User: The target is a MarR-family regulatory protein from Corynebacterium: MSPNLGCMTPEIPADLLHSPTFQAERIRKCLRDGSEEVLSRYSVRMREYWILGFVAGVEPPTQVAIAAALGVDPSDMVRLIDSVESRGWVRRELDPRDRRRHLVHITDSGRALYEELSVLVAQSEAQVLAAAGDVATAQAMLRRLANQLVFGV

The starting antibody Fv, numbered sequentially along each chain (H: for heavy, L: for light, no prefix for the target), is: VH: EVQLVESGGDLVKPGGSLKLSCAASGFSIKGKWMSWVRQTPDKRLEWVATITGIVSFTYYPDSVKGRFTISRDNAKNTLYLQMSSLKSEDSAMYYCARFAGPAKLYLEYWGQGTLVTVSA VL: DIVMTQSPSSLTVTAGEKVTMSCTSSQSLYLAGLDKTALTWYQQKPGQPPKVLIYWASNRASGVPDRFTGSGSGTDFTLTISSVQAEDLAVYYCQNDFLSSETFGGGTKLELK

Model: Every structure and outcome here reflects a computed prediction, not a laboratory measurement.

User: What are H:Trp33Asn, H:Ile54Phe and H:Val55Trp together likely to do to binding?

Model: Likely diminish it greatly. In the starting design, H:Trp33 hydrogen-bonds to Glu116 and rests against Val119 and Leu120. In CDR-H2, H:Ile54 meets Tyr42, Leu113 and Glu116, while H:Val55 touches Tyr42. The variant cannot be placed reliably, so lost ring contacts and crowding near Tyr42 are only possible explanations.

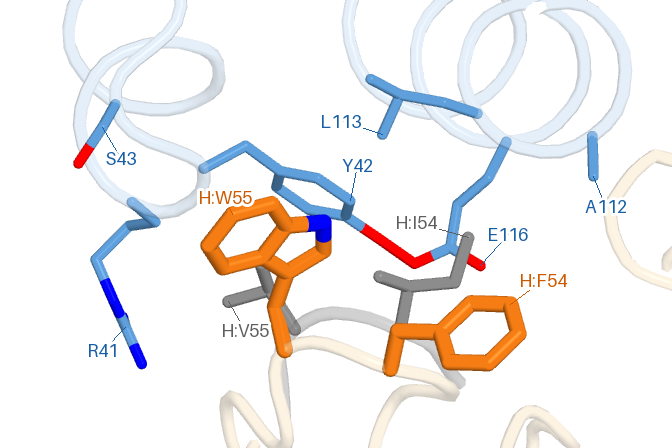
H:Val55Trp and H:Ile54Phe are overlaid on the earlier pose near Tyr42, Leu113 and Glu116, with old side chains gray, new ones orange and target residues blue. In every panel, a dashed line is a polar contact in that particular model; the text follows the consensus of the predictions, so the two can differ.

User: Suppose someone swaps in H:Gly53Asn, H:Phe57Gln and L:Tyr30His. Would that be an upgrade?

Model: No, a large predicted downgrade. H:Phe57 lies against Val38, Arg41 and Leu120, whereas H:Gly53 only grazes Glu116 and L:Tyr30 only grazes Ala126. No dependable binding arrangement emerges afterward. Polar glutamine may suit that partly hydrophobic patch poorly, though any of the changes could be responsible.

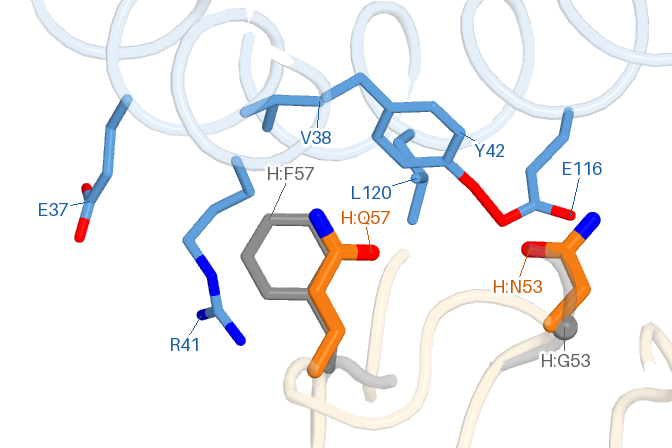
H:Phe57Gln and H:Gly53Asn appear on the earlier pose beside Val38, Arg41, Glu116 and Leu120.

User: H:Ile54Met with L:Gly33Phe: good idea or bad idea for binding?

Model: Bad idea; predicted binding drops sharply. Flexible methionine replaces the branched side chain against Tyr42 and Leu113, and a large ring replaces a CDR-L1 glycine that skims Ala122 and Glu125. Crowding or loop strain is plausible, but the new contacts are too uncertain to tell.

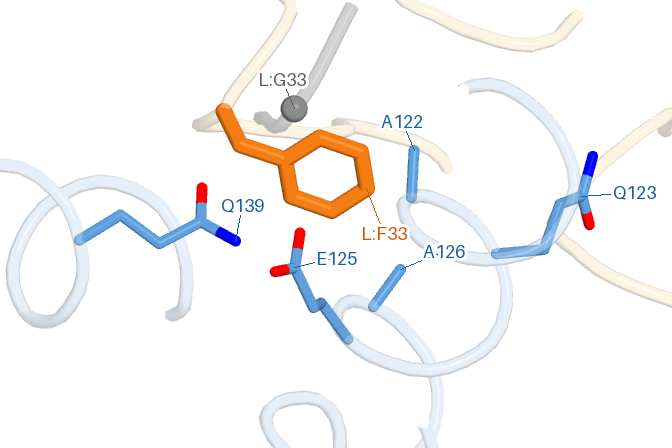
L:Gly33Phe is superimposed on the earlier pose near Ala122, Glu125 and Ala126.

User: Does the variant with H:Phe57Ile, H:Glu108Gln and L:Ala32Pro bind more tightly than the starting design?

Model: Yes, it is predicted to, and it becomes the current lead. L:Ala32 reaches only Gln139, while proline adds Ala126, Leu129 and Val135, a nonpolar patch that plausibly suits its compact ring. H:Ile57 keeps Arg41 and trades Val38 and Leu120 for Tyr42. The pose shifts, and L:Tyr30 gains Val135 and Ala136. Neither residue at H:108 steadily touches the target. The credit belongs to the combination.

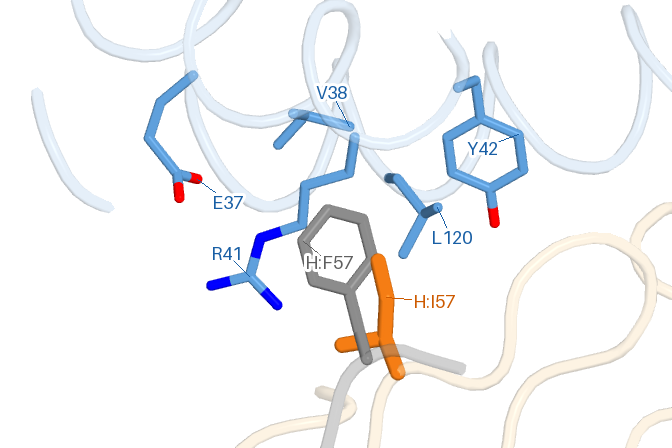
H:Phe57Ile is shown with Val38, Arg41, Tyr42 and Leu120.

User: Would leaving the H:Trp33Phe, H:Ile54Phe and L:Asp97Ser variant off the panel mean missing a better binder?

Model: No, predicted binding declines. H:Phe33 still touches Glu116 but loses Val119, Leu120 and the hydrogen bond, consistent with a smaller ring lacking tryptophan's NH. L:Ser97 loses the backbone hydrogen bond to Gln123. H:Phe54 keeps isoleucine's contacts, so the other changes look the likelier causes.

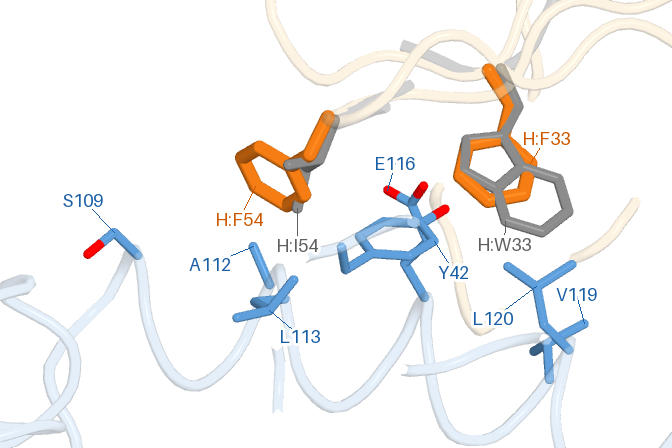
H:Ile54Phe and H:Trp33Phe are drawn with Tyr42, Glu116, Val119 and Leu120.

User: Does the variant with H:Ala103Lys and L:Phe98Ser lose affinity?

Model: Yes, a large loss is expected. In the current lead, H:Ala103 in CDR-H3 just brushes Glu115, and L:Phe98 in CDR-L3 covers Ala126. Lysine could complement the glutamate, while serine gives up an aromatic surface, which may be the costlier change. Without a trustworthy pose, that remains a guess.

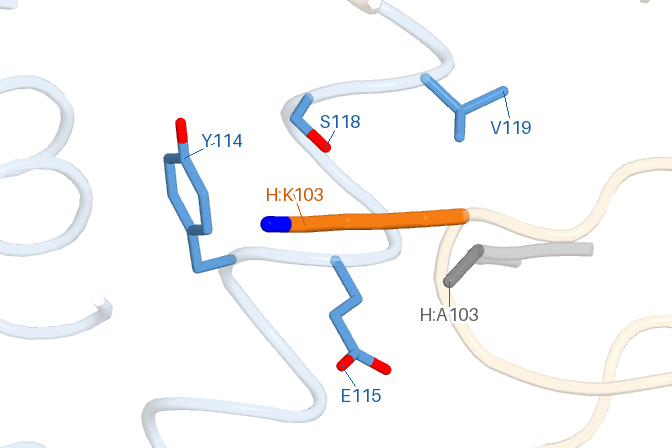
H:Ala103Lys is laid over the earlier pose beside Glu115, Ser118 and Val119.

User: What are H:Trp33Tyr and H:Pro102Tyr likely to do to binding?

Model: Likely weaken it severely. H:Trp33 and H:Pro102 both sit against Glu116, with the proline also touching Glu115. Tyrosine may fail to reproduce tryptophan's hydrogen-bond geometry, and replacing proline may loosen CDR-H3. The variant's placement is too uncertain to support either explanation.

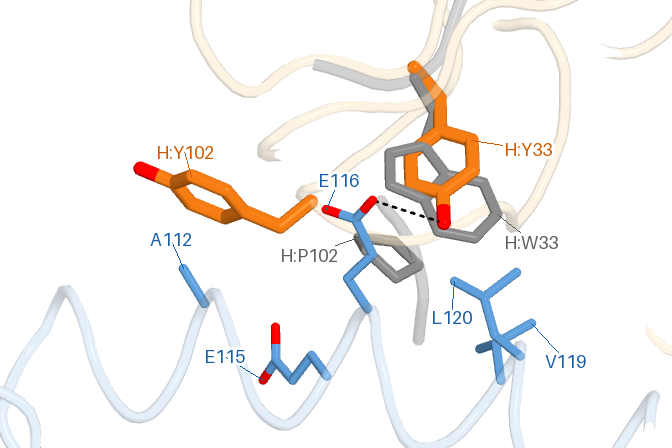
H:Trp33Tyr and H:Pro102Tyr appear with Glu115, Glu116, Val119 and Leu120.

User: Suppose H:Thr52Arg and L:Phe98Leu go in. Is that an upgrade?

Model: No, a steep downgrade in modelled binding. H:Thr52 sits at the fringe of Tyr42, Glu116 and Leu120, where a long, charged arginine might not fit. Leucine also replaces the ring against Ala126. No convincing complex is predicted, so the effects cannot be separated.

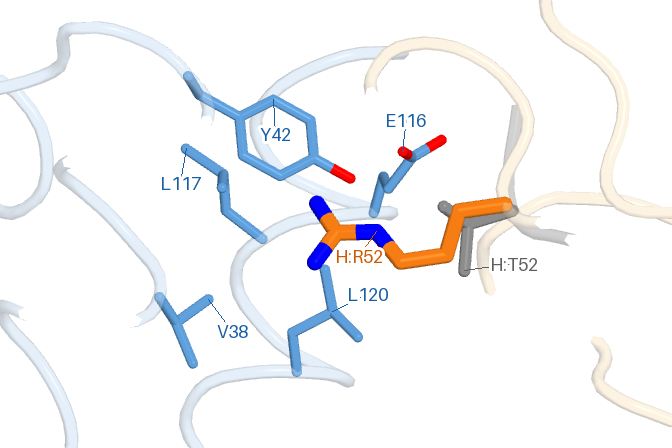
H:Thr52Arg is overlaid on the earlier pose near Tyr42, Glu116 and Leu120.

User: H:Ile54Tyr plus L:Pro32Glu: good idea or bad?

Model: Bad idea; computed binding falls a long way. L:Pro32 nestles against Ala126, Leu129, Val135 and Gln139, mostly nonpolar surroundings where burying a charge is probably costly. Tyrosine adds bulk where H:Ile54 meets Tyr42, Ala112, Leu113 and Glu116. Where either new side chain settles is unresolved.

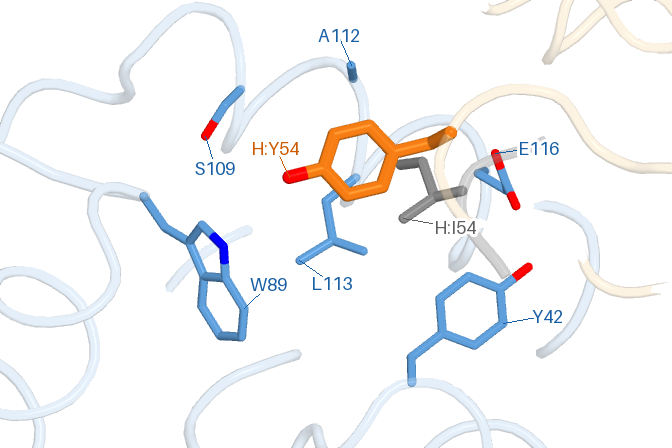
H:Ile54Tyr is shown among Tyr42, Ala112, Leu113 and Glu116.

User: Does the variant with L:Leu34Phe, L:Asp97Tyr and L:Phe98Tyr bind more tightly than the current lead?

Model: No, it is predicted to bind about as tightly, so the lead stays. L:Phe34 keeps Ser118 and Val119 but loses Ala122. L:Tyr97 preserves the backbone hydrogen bond to Gln123, and L:Tyr98 still covers Ala126. These aromatic side chains seem tolerated together without adding anything useful.

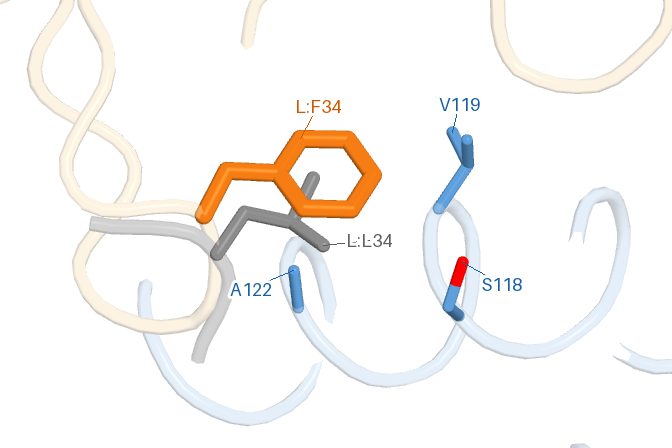
L:Leu34Phe is drawn beside Ser118, Val119 and Ala122.

User: If I skip L:Tyr30Ile with L:Leu99Gln, do I miss a better binder?

Model: No, expected binding declines. Isoleucine gives up L:Tyr30's contacts with Val135 and Ala136, perhaps for lack of reach. L:Gln99 loses the backbone hydrogen bond to Gln123 and lies against Glu116 instead. The antibody adopts a different pose, suggesting that one or both original residues help orient it.

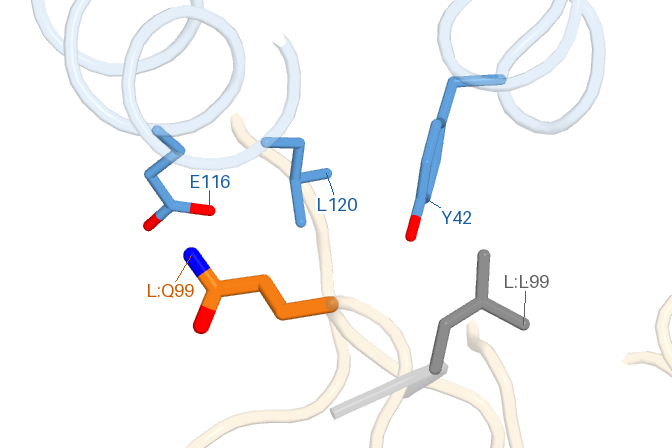
L:Leu99Gln appears near Tyr42, Glu116 and Leu120, with the old binder laid onto the new pose.

User: Does the variant with H:Thr52Ile and H:Ala103Arg lose affinity?

Model: No, it gains predicted affinity and becomes the current lead. H:Ile52 settles against Leu120, which threonine only grazes. H:Arg103 reaches beyond alanine to lie along Glu115 and hydrogen-bond to Ser118, and L:Phe98 picks up Gln127. A hydrophobic match and a positive charge beside glutamate plausibly outweigh the cost: H:Ile54 loses Tyr42, Leu113 and its backbone hydrogen bond to Glu116.

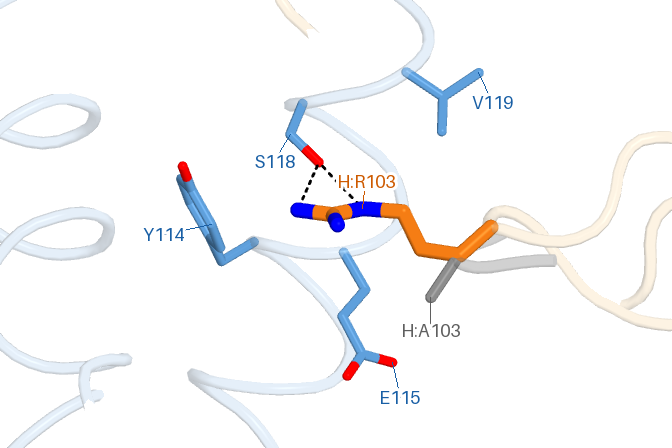
H:Ala103Arg is shown with Tyr114, Glu115, Ser118 and Val119.

User: What are L:Asp97Leu and L:Glu102Gln likely to do to binding?

Model: Likely enhance it, making this the current lead. L:Leu97 retains the backbone hydrogen bond to Gln123, and L:102 has no stable target contact before or after. Elsewhere, H:Val55 gains Arg41 and L:Leu99 rests against Gln123, while L:Tyr30 loses Val135. Both changes remove a negative charge from CDR-L3, which might help, but their own contacts do not explain the gain.

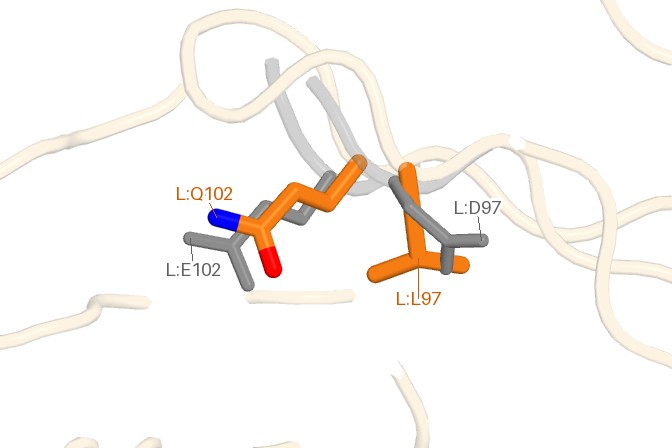
L:Asp97Leu and L:Glu102Gln appear with no target residue near enough to draw.

User: Suppose someone swaps in H:Ile52Ser and H:Ala100Gly. Would that be an upgrade?

Model: No, a predicted downgrade. Small, polar serine loses Leu120 and only skims Tyr42 and Glu116, and H:Val55 loses Arg41. H:Ile54 recovers Tyr42, Leu113 and its backbone bond to Glu116, apparently without compensating. H:100 makes no lasting contact either way, though glycine could make CDR-H3 more flexible.

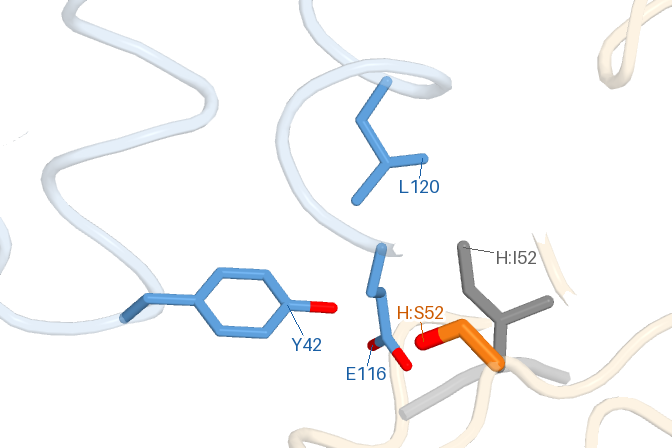
H:Ile52Ser is drawn with Tyr42, Glu116 and Leu120.

User: Which design comes out best overall?

Model: The one carrying H:Thr52Ile, H:Phe57Ile, H:Ala103Arg, H:Glu108Gln, L:Ala32Pro, L:Asp97Leu and L:Glu102Gln. Its interface is modelled with confidence, and its predicted binding is far better than the starting design's.

Its sequence is: VH: EVQLVESGGDLVKPGGSLKLSCAASGFSIKGKWMSWVRQTPDKRLEWVATIIGIVSITYYPDSVKGRFTISRDNAKNTLYLQMSSLKSEDSAMYYCARFAGPRKLYLQYWGQGTLVTVSA VL: DIVMTQSPSSLTVTAGEKVTMSCTSSQSLYLPGLDKTALTWYQQKPGQPPKVLIYWASNRASGVPDRFTGSGSGTDFTLTISSVQAEDLAVYYCQNLFLSSQTFGGGTKLELK

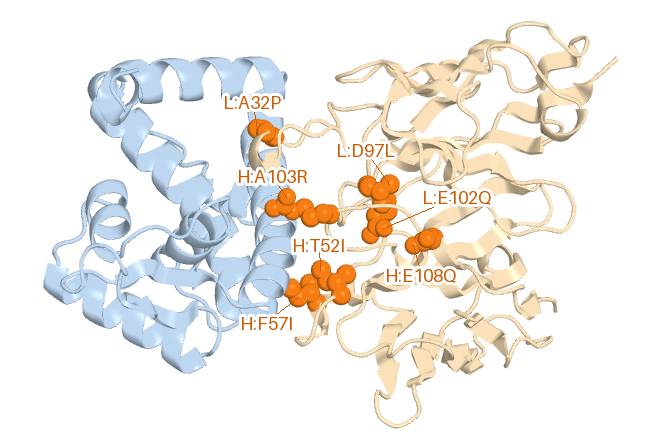
The whole final complex shows the target in pale blue, the binder in pale orange and the side chains that differ from the start as orange spheres.

User: What does this target want from a binder?

Model: The predictions favor hydrophobic contacts along the helix from Glu115 to Gln127, supported by hydrogen bonds. That means tryptophan at H:33 for Glu116, Val119 and Leu120, isoleucine at H:52 for Leu120, proline at H:102 for Glu116, and arginine at H:103 for Glu115 and Ser118. L:Leu31 and L:Leu34 lie along the same helix, and an aromatic ring at L:98 covers Ala126. The backbones of L:97 and L:99 hydrogen-bond to Gln123, as L:Ser100 does to Gln127.

On the flanks, they favor branched nonpolar side chains at H:55 and H:57 against Arg41 and Tyr42, proline at L:32 against Ala126, Val135 and Gln139, and tyrosine at L:30 against Ala136.

They disfavor variants that replace H:Trp33, remove the ring at L:98, add bulk at L:33, or put serine or arginine at H:52, glutamine at H:57 or glutamate at L:32. Because every variant combines changes, each single-position preference remains an inference.